# Design review: a 92-residue minibinder against PqqD

The target is PqqD from an alphaproteobacterium, the small chaperone that holds the precursor peptide during pyrroloquinoline quinone biosynthesis. The chain modelled here may be one domain of it. Poses and affinity outcomes alike come from computation on modelled structures; nothing here has been measured, so every binding effect is a prediction.

Target sequence: MTDSAVPRFATGMKFRFDTVRERWVVLGPERLFLPDETAVEVLKLVDGQRSLDDIADALAARFDAPRETIAVDVAAMLRDLAEKGAIRL

Starting binder sequence: SYDDKEVKEFAKQNPELVKIYEKIVETGDEELKKERKKVTNVSSLIYLIVKLIKKKGKEFAEELLELIEKNVKQGLAVYIVKNKLKEILKNQ

Predicted structure:
């Protein structure tokens, strides 16, 4: 399954480690997203250059996981985050 | 506790994982009890269980891996946690 979309953080959103909360956050002008640890692993690979396929390949290799299973979950997660305004696809 | 509707529904669907989690939490770690209130899905429960194992000991890690393999739908969250559990077992 191939998905050539290239995700990026929406304008004004920053993915950073918040030392007060001791967790990764996606921080924007009027919004704060608190991704879970699974989402954090995906978001670490969102750089405006890697496609959904590239992200799925990297995660499947790193976690010794079936590529197709990872691709489905990555696409669903990033589409949900795009719907919420954190990501652009 | 499982006061939230979402937490109760998750617990109903994943009884084996909840039993393991509850055994570990009964050791009285107050920080972990507070984090339990955020558990609304398999991903967050499994990450909390990994934190508990790192703090309490590793005797349950192999049992947890077996329960995950047998009882939990294998997705990205599960594969990440399985990798963390395998690292714990290998390095210690």
């Amino acid at each position: 399954m191939t998905d050539s979309a290239v995700p990026r953080f929406a304008t004004g959103m920053k993915f950073r480690f918040d030392t007060v909360r001791e967790r990764w956050v996606v921080l924007g002008p009027e919004r704060l997203f608190l991704p879970d640890e699974t989402a954090v692993e995906v978001l670490k690979l969102v750089d405006g250059q890697r496609s959904l396929d590239d992200i799925a390949d990297a995660l499947a290799a790193r976690f010794d996981a079936p590529r197709e299973t990872i691709a489905v979950d990555v696409a669903a997660m990033l589409r949900d985050l795009a719907e919420k305004g954190a990501i652009r696809l | 506790s499982y006061d939230d509707k979402e937490v109760k529904e998750f617990a109903k669907q994943n009884p084996e994982l909840v039993k393991i989690y509850e055994k570990i939490v009964e050791t009285g770690d107050e920080e972990l009890k507070k984090e339990r209130k955020k558990v609304t899905n398999v991903s967050s429960l499994i990450y909390l269980i990994v934190k508990l194992i790192k703090k309490k000991g590793k005797e349950f890690a192999e049992e947890l891996l077996e329960l995950i393999e047998k009882n939990v739908k294998q997705g990205l969250a599960v594969y990440i946690v399985k990798n963390k559990l395998k690292e714990i077992l290998k390095n210690q």

The starting design sits on the target through its last helix, helix 5. Leu76 is the centre of the contact, resting against the target's Thr38, Ile70 and Asp73 while its backbone hydrogen-bonds to Asp73. Ile80, one turn on, meets the target's Thr38, Glu41 and Phe63. Ala77 touches Thr38, Tyr79 covers Ala65 and Pro66, Asn83 reaches Phe63, and Lys84 forms a salt bridge with Glu37. Each design below is compared with the current lead, which at first is this starting binder.

## 1. Y47G + K51W + Q74N

Tyr47 and Lys51 lie on the binder's helix 3 and have no lasting contact with the target. Gln74, in the loop before helix 5, only grazes the target's Thr69. Together, Y47G + K51W + Q74N seem to diminish affinity, a plain drop in the prediction, and the current lead stays. The model gives no reliable placement for the new side chains, so the contacts don't explain the loss or assign it to one substitution.

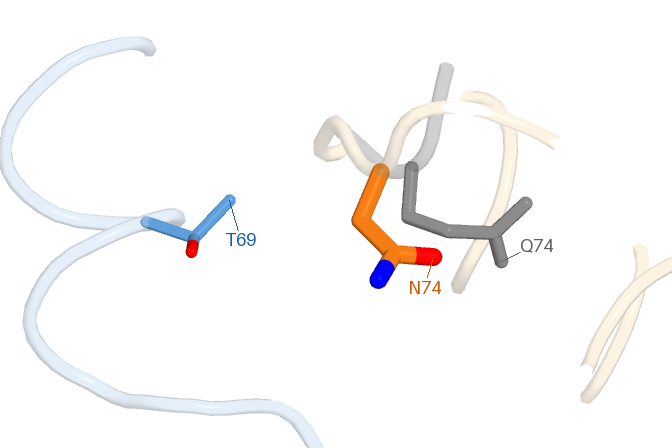
Close-up of Q74N near the target's Thr69, with the old side chain in gray, the new one in orange and the target's residues in blue. Here and below, any dashes link polar atoms that lie close in one sampled model; the description keeps to bonds found in a majority of the models.

## 2. Y47E + L76E + I80F

Tyr47 again starts without a target contact. The other two substitutions fall in the heart of the helix 5 interface: Leu76 against the target's Thr38, Ile70 and Asp73, and Ile80 against Thr38, Glu41 and Phe63. From what the model says, Y47E + L76E + I80F likely diminishes binding, and by a large margin, so the lead is unchanged. No trustworthy pose emerges. A likely contributor is L76E, which puts a charged side chain where a greasy one sat, but the three changes cannot be separated.

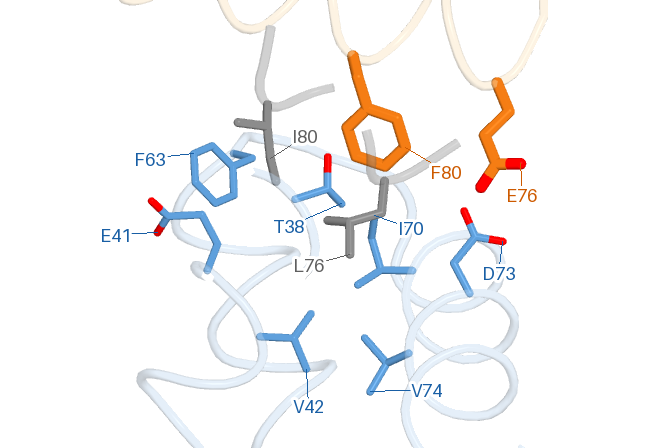
Close-up of L76E and I80F, laid onto the earlier design's pose, with the target's Thr38, Glu41, Val42, Phe63, Ile70, Asp73 and Val74.

## 3. F10S + Y47T

Phe10 is in a loop near the binder's N-terminus, and Tyr47 is on helix 3. Neither has a steady contact with the target in the current lead. F10S + Y47T is likely, relative to the current lead, beneficial for binding the target, a plain predicted gain, and both substitutions carry forward. The binder shifts in its pose: Ser10 now rests against the target's Asp36, Tyr2 reaches Leu27 and Val7 reaches Leu34, while Thr47 still touches nothing. The gain may come from this new N-terminal contact, though the pair was not tested apart.

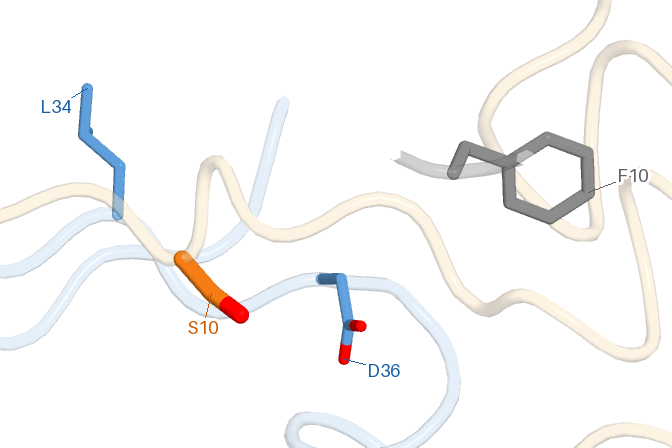
Close-up of F10S, with the old binder laid onto the new pose, near the target's Leu34 and Asp36.

## 4. Y2W + V7P + K8R

These substitutions all fall in the N-terminal segment. Tyr2 rests on the target's Leu27 and Leu32, and Val7 on Leu34. Lys8 pairs backbone to backbone with Leu32 and Leu34 and lies against Phe33. Y2W + V7P + K8R seems to leave affinity intact in the prediction, and the lead stays as it was. Trp2 moves to the target's Phe33 and Lys84, Pro7 loses its contact, and Arg8 keeps only side-chain contact with Leu34. New aromatic contact from Trp2 may offset what is lost, but that is a guess about a combined change.

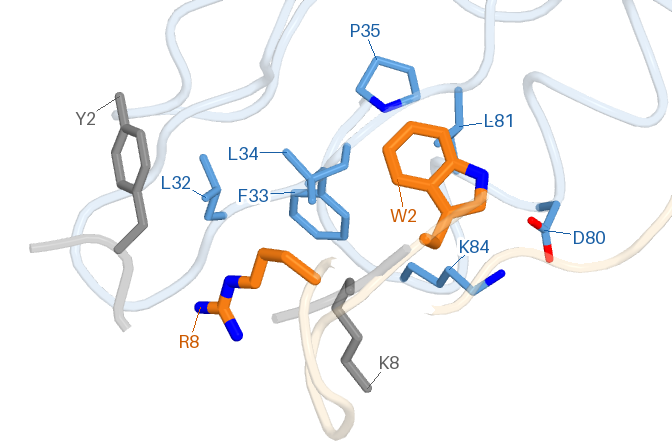
Close-up of Y2W and K8R, with the old binder laid onto the new pose, near the target's Leu32, Phe33, Leu34, Pro35, Asp80, Leu81 and Lys84.

## 5. E6D + E9D + I80P

Glu6 and Glu9 sit on the binder's strand 1; Glu6 grazes the target's Leu32 and Glu9 has no steady contact. Ile80, on helix 5, rests against the target's Thr38 and Phe63. From what the model says, E6D + E9D + I80P likely diminishes binding severely, and the lead is kept. None of the three new residues can be placed with confidence. Proline tends to disrupt helices, so I80P is a plausible cause, unproven because the two acidic swaps came with it.

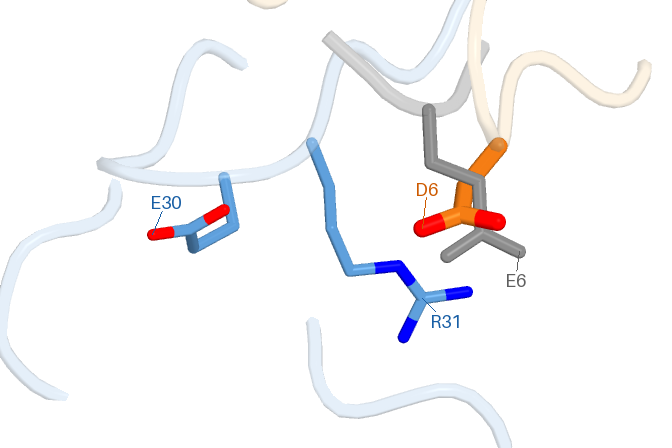
Close-up of E6D near the target's Glu30 and Arg31.

## 6. N41D

Asn41 is in the loop leading into the binder's helix 3, touching the target's Glu37. N41D is likely, relative to the current lead, neutral for binding the target, and is not carried forward. Asp41 ends up near the target's Asp36, a like charge, and two contacts disappear: Tyr2 with Leu27 and Ser43 with Glu37. The model predicts no clear cost from either the repulsion or these losses.

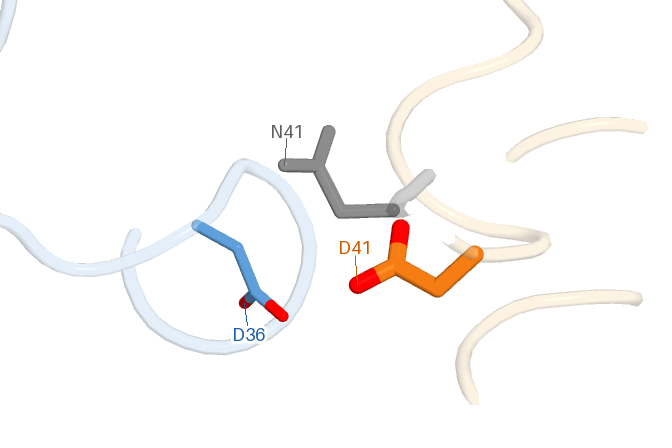
Close-up of N41D, with the old binder laid onto the new pose, near the target's Asp36.

## 7. V7L + I80V

Val7, on strand 1, rests against the target's Leu34; Ile80, on helix 5, against Thr38 and Phe63. V7L + I80V seems to diminish affinity, a plain predicted loss, so the lead stands. Leu7 no longer meets Leu34, and Tyr2 drops Leu27. Val80 still touches both of its partners, though with a smaller side chain. Reduced greasy contact is a reasonable reading, but the design does not show which substitution matters more.

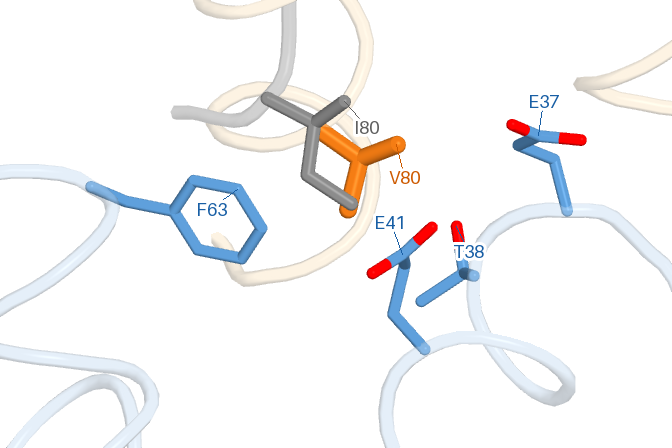
Close-up of I80V near the target's Glu37, Thr38, Glu41 and Phe63.

## 8. L76M + I80L

Both positions are in the helix 5 core and both replacements stay hydrophobic. Leu76 contacts the target's Thr38, Ile70 and Asp73, with its backbone bonded to Asp73; Ile80 contacts Thr38 and Phe63. From what the model says, L76M + I80L likely diminishes binding by a large margin, and the lead remains. Yet Met76 keeps all its partners and adds the target's Val42, Leu59 and Phe63, while Leu80 adds Glu37. Only Ser43's touch on Glu37 is lost. The contacts do not explain this result.

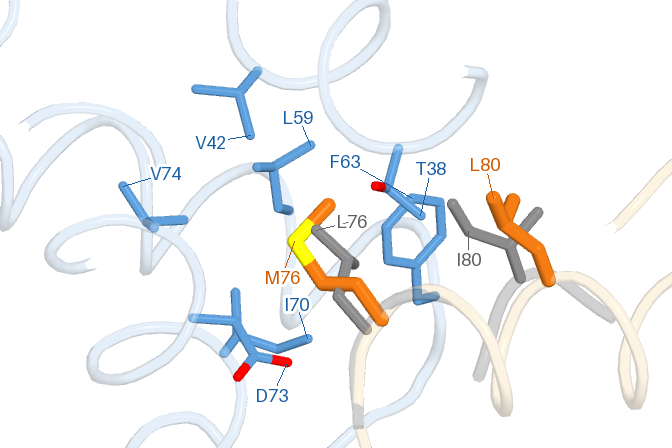
Close-up of L76M and I80L near the target's Thr38, Val42, Leu59, Phe63, Ile70, Asp73 and Val74.

## 9. D3W + N41R + L76H

Asp3, in the N-terminal loop, has no steady contact. Asn41 touches the target's Glu37, and Leu76 holds its usual place on Thr38, Ile70 and Asp73. D3W + N41R + L76H is likely, relative to the current lead, strongly detrimental to binding the target, and nothing is carried forward. The pose is no longer dependable. Histidine is more polar than leucine and probably suits the greasy part of this site poorly, though the other two changes may also contribute.

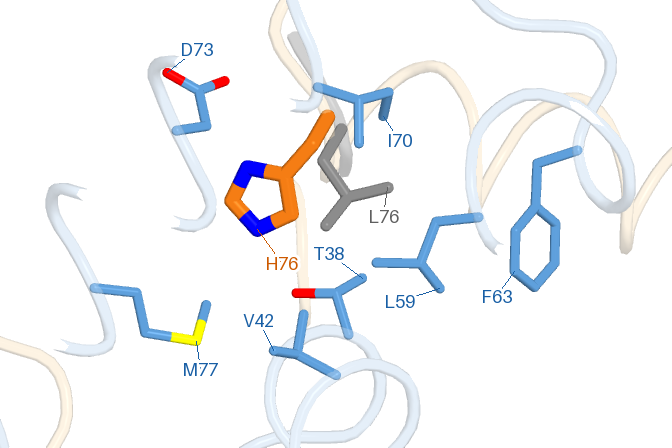
Close-up of L76H near the target's Thr38, Val42, Leu59, Phe63, Ile70, Asp73 and Met77.

## 10. K5N + K86S

Lys5, in the N-terminal loop, lies against the target's Glu30. Lys86, near the end of helix 5, grazes Asp64. K5N + K86S seems to leave affinity intact in the prediction, and the lead is unchanged. Neither Asn5 nor Ser86 keeps a steady contact. Both lysines sit near acidic target residues, but the model apparently gives those attractions little weight here.

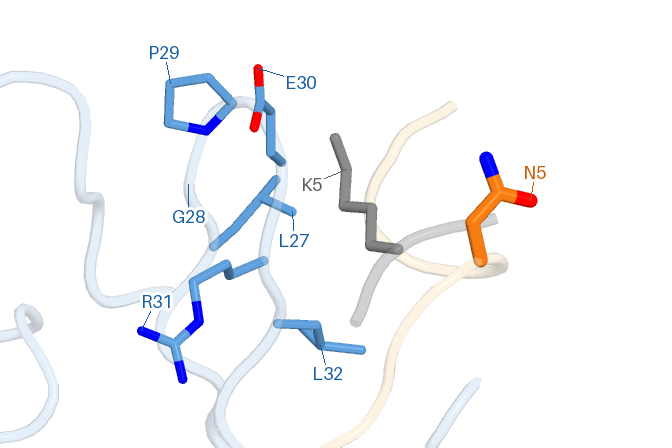
Close-up of K5N near the target's Leu27, Gly28, Pro29, Glu30, Arg31 and Leu32.

## 11. K8E + E9N + S43D

Lys8 pairs through its backbone with the target's Leu32 and Leu34 and rests on Phe33. Glu9, beside it on strand 1, has no steady contact. Ser43, on helix 3, touches the target's Glu37. From what the model says, K8E + E9N + S43D likely has no effect on binding, and the lead holds. Glu8 gains a salt bridge to the target's Arg31 but keeps only the backbone pairing to Leu34; Asn9 skims Leu34; Asp43 sits against Glu37, a like charge. The new attraction may balance the repulsion.

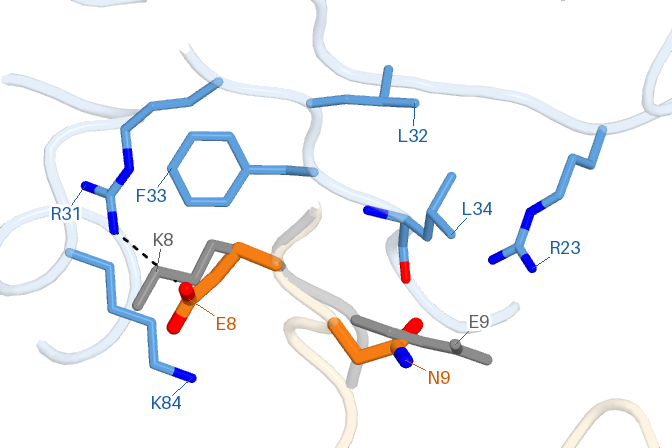
Close-up of K8E and E9N near the target's Arg23, Arg31, Leu32, Phe33, Leu34 and Lys84.

## 12. K5H + L76K

Lys5 again starts against the target's Glu30, and Leu76 against Thr38, Ile70 and Asp73. K5H + L76K is likely, relative to the current lead, detrimental to binding the target, with a large predicted loss, and the lead stays. No firm pose results. Lysine could in principle attract the nearby Asp73, but its charge is probably costly beside the site's hydrophobic residues.

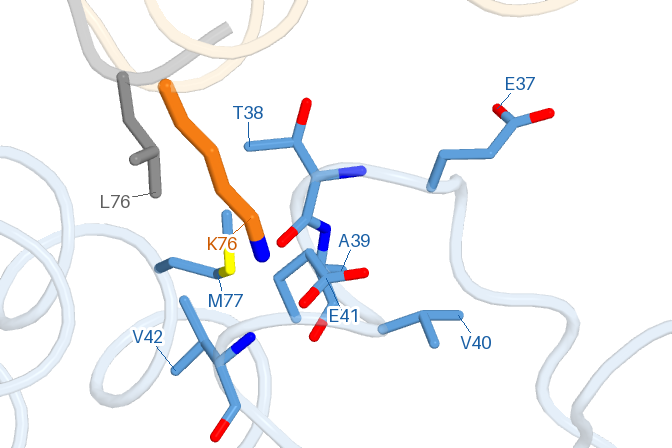
Close-up of L76K, laid onto the earlier design's pose, near the target's Glu37, Thr38, Ala39, Val40, Glu41, Val42 and Met77.

## 13. I80M

Here Ile80 changes alone. It rests against the target's Thr38 and Phe63 from helix 5. I80M seems to enhance affinity, a plain predicted gain, and it joins the lead. Met80 keeps both contacts and adds Glu41. Elsewhere, the backbones of Val42 and Ser43 now hydrogen-bond to the target's Glu37, replacing Ser43's looser contact, and Leu76 reaches Phe63. Methionine's long, flexible, greasy side chain probably fits this surface well.

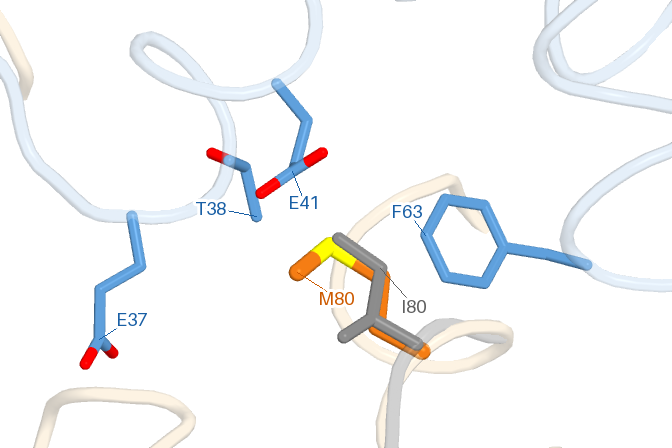
Close-up of I80M near the target's Glu37, Thr38, Glu41 and Phe63.

## 14. S10N + G75Y

Ser10's side chain hydrogen-bonds to the backbone of the target's Leu34. Gly75, just before helix 5, lightly meets Thr69 and Asp73. From what the model says, S10N + G75Y likely diminishes binding, a plain loss, and the lead is kept. Asn10 only skims Leu34, Pro35 and Asp36, Tyr75 gains nothing over glycine, and Tyr2 leaves Arg21. Losing the hydrogen bond at position 10 may matter, but G75Y cannot be excluded.

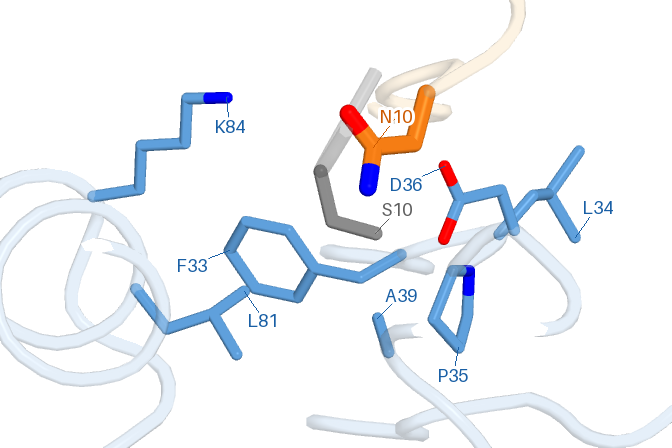
Close-up of S10N near the target's Phe33, Leu34, Pro35, Asp36, Ala39, Leu81 and Lys84.

## 15. E6Q

Glu6, on strand 1, lightly meets the target's Glu30, Arg31 and Leu32. E6Q is likely, relative to the current lead, neutral for binding the target, and is not carried forward. Gln6 has the same light contacts, and Tyr2 loses Arg21. Removing the negative charge makes little predicted difference, perhaps because this side chain contributes little.

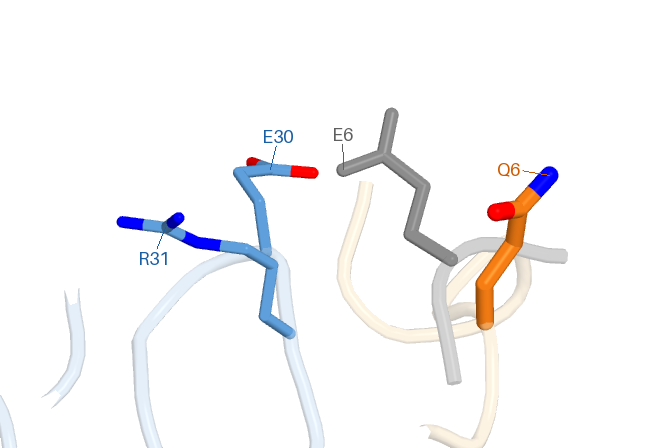
Close-up of E6Q near the target's Glu30 and Arg31.

## 16. T27I + N41D + N83S

Thr27, on helix 1, does not touch the target. Asn41 grazes the target's Glu37, and Asn83, on helix 5, rests on Phe63. T27I + N41D + N83S seems to enhance affinity, a plain predicted gain, and all three substitutions enter the lead. Ile27 still touches nothing, Asp41 sits near the like-charged Glu37, and Ser83 keeps Phe63. Ser10 gains Pro35 while Val42's side chain leaves Glu37. These small changes do not clearly explain the gain, and no single substitution can claim it.

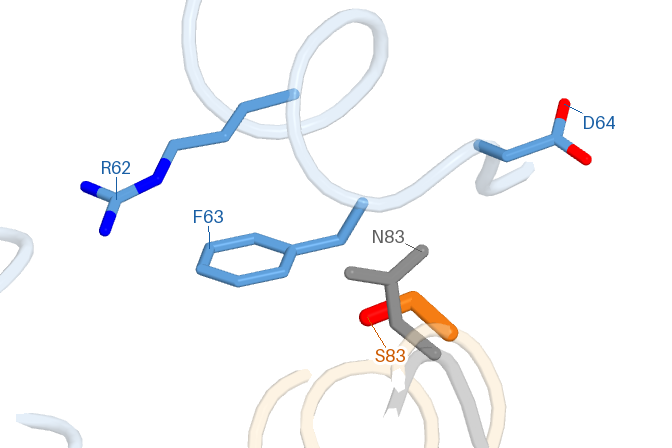
Close-up of N83S near the target's Arg62, Phe63 and Asp64.

## 17. Y2M + E9K + L76Y

Tyr2 hydrogen-bonds to the target's Asp18 and rests on Arg21 and Leu32. Glu9 lies against Leu34. Leu76 now covers Thr38, Phe63, Ile70 and Asp73, with its backbone bonded to Asp73. From what the model says, Y2M + E9K + L76Y likely diminishes binding by a large margin, and the lead stays. Met2 and Lys9 lose their contacts. Tyr76 keeps the backbone bond but touches only Asp73 and Met77, while Ser10's backbone pairing with Leu34 and Val42's bond to Glu37 also vanish. Tyrosine is probably too bulky for leucine's place, though all three sites lose contact.

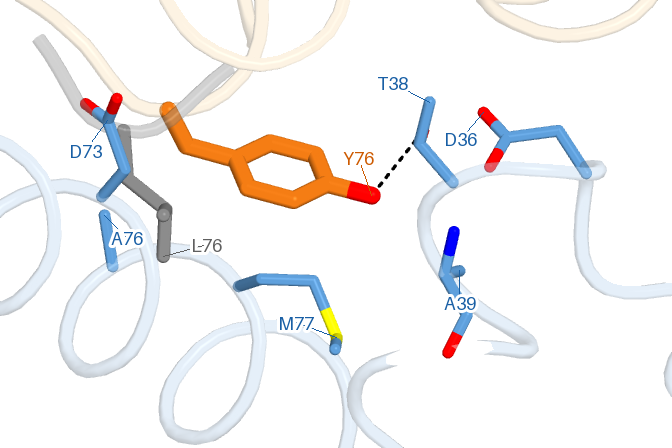
Close-up of L76Y, with the old binder laid onto the new pose, near the target's Asp36, Thr38, Ala39, Asp73, Ala76 and Met77.

## 18. L76Q

Leu76 changes alone, from the same contacts with the target's Thr38, Phe63, Ile70 and Asp73. L76Q is likely, relative to the current lead, strongly detrimental to binding the target, and the lead stands. The model finds no dependable pose for Gln76. Glutamine is close to leucine in size but polar, so lost hydrophobic character is the likeliest reason.

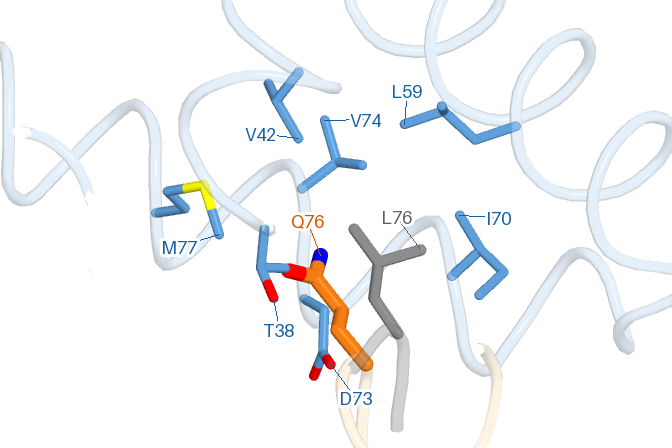
Close-up of L76Q, laid onto the earlier design's pose, near the target's Thr38, Val42, Leu59, Ile70, Asp73, Val74 and Met77.

## The final lead

The best design carries F10S + Y47T + I80M + T27I + N41D + N83S, and its predicted affinity is far better than the starting binder's.

Final binder sequence: SYDDKEVKESAKQNPELVKIYEKIVEIGDEELKKERKKVTDVSSLITLIVKLIKKKGKEFAEELLELIEKNVKQGLAVYMVKSKLKEILKNQ

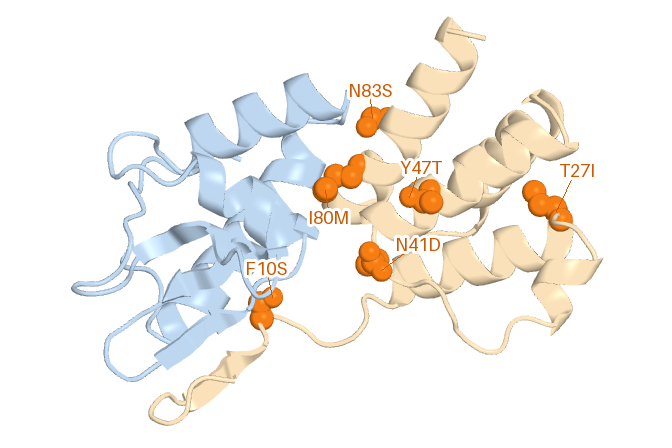
The whole final complex, with the target in pale blue, the binder in pale orange and the side chains that differ from the start as orange spheres.

## What this target wants from a binder

The predictions favor two contact surfaces working together. The first is helix 5, set against the target's Thr38, Phe63, Ile70 and Asp73. Position 76 wants leucine: glutamine alone brings a large predicted loss, and every design with glutamate, lysine, histidine, tyrosine or methionine there also falls sharply, though those came with other changes. Methionine's failure, despite ample contacts, warns that greasiness alone may not suffice. Position 80 favors methionine, the one replacement tested alone. Valine, leucine, phenylalanine and proline all appear in losing combinations, so their own effects remain uncertain. Serine at 83 is compatible with the best design, and Tyr79, on Ala65 and Pro66, was never varied.

The second surface is the N-terminal segment, running along the target's Leu32 to Leu34 through backbone pairing by Glu6, Lys8 and Ser10. Small, polar serine at 10 suits the final pose, where it also bonds to the backbone of Asp36; asparagine there appears only in a losing pair. Tyr2 and Val7 add contacts, but the predictions tolerate some change at both. Side chains at 5, 6 and 8 also look adjustable: K5N + K86S, E6Q and K8E in its trio are all predicted neutral.

Between these surfaces, the backbones of Val42 and Ser43 hold the target's Glu37. Aspartate at 41 is tolerated despite nearby acids, and its part in the later gain is unresolved. The predictions favor keeping Leu76 and Met80, preserving the N-terminal pairing, and avoiding polar or charged side chains at 76 above all.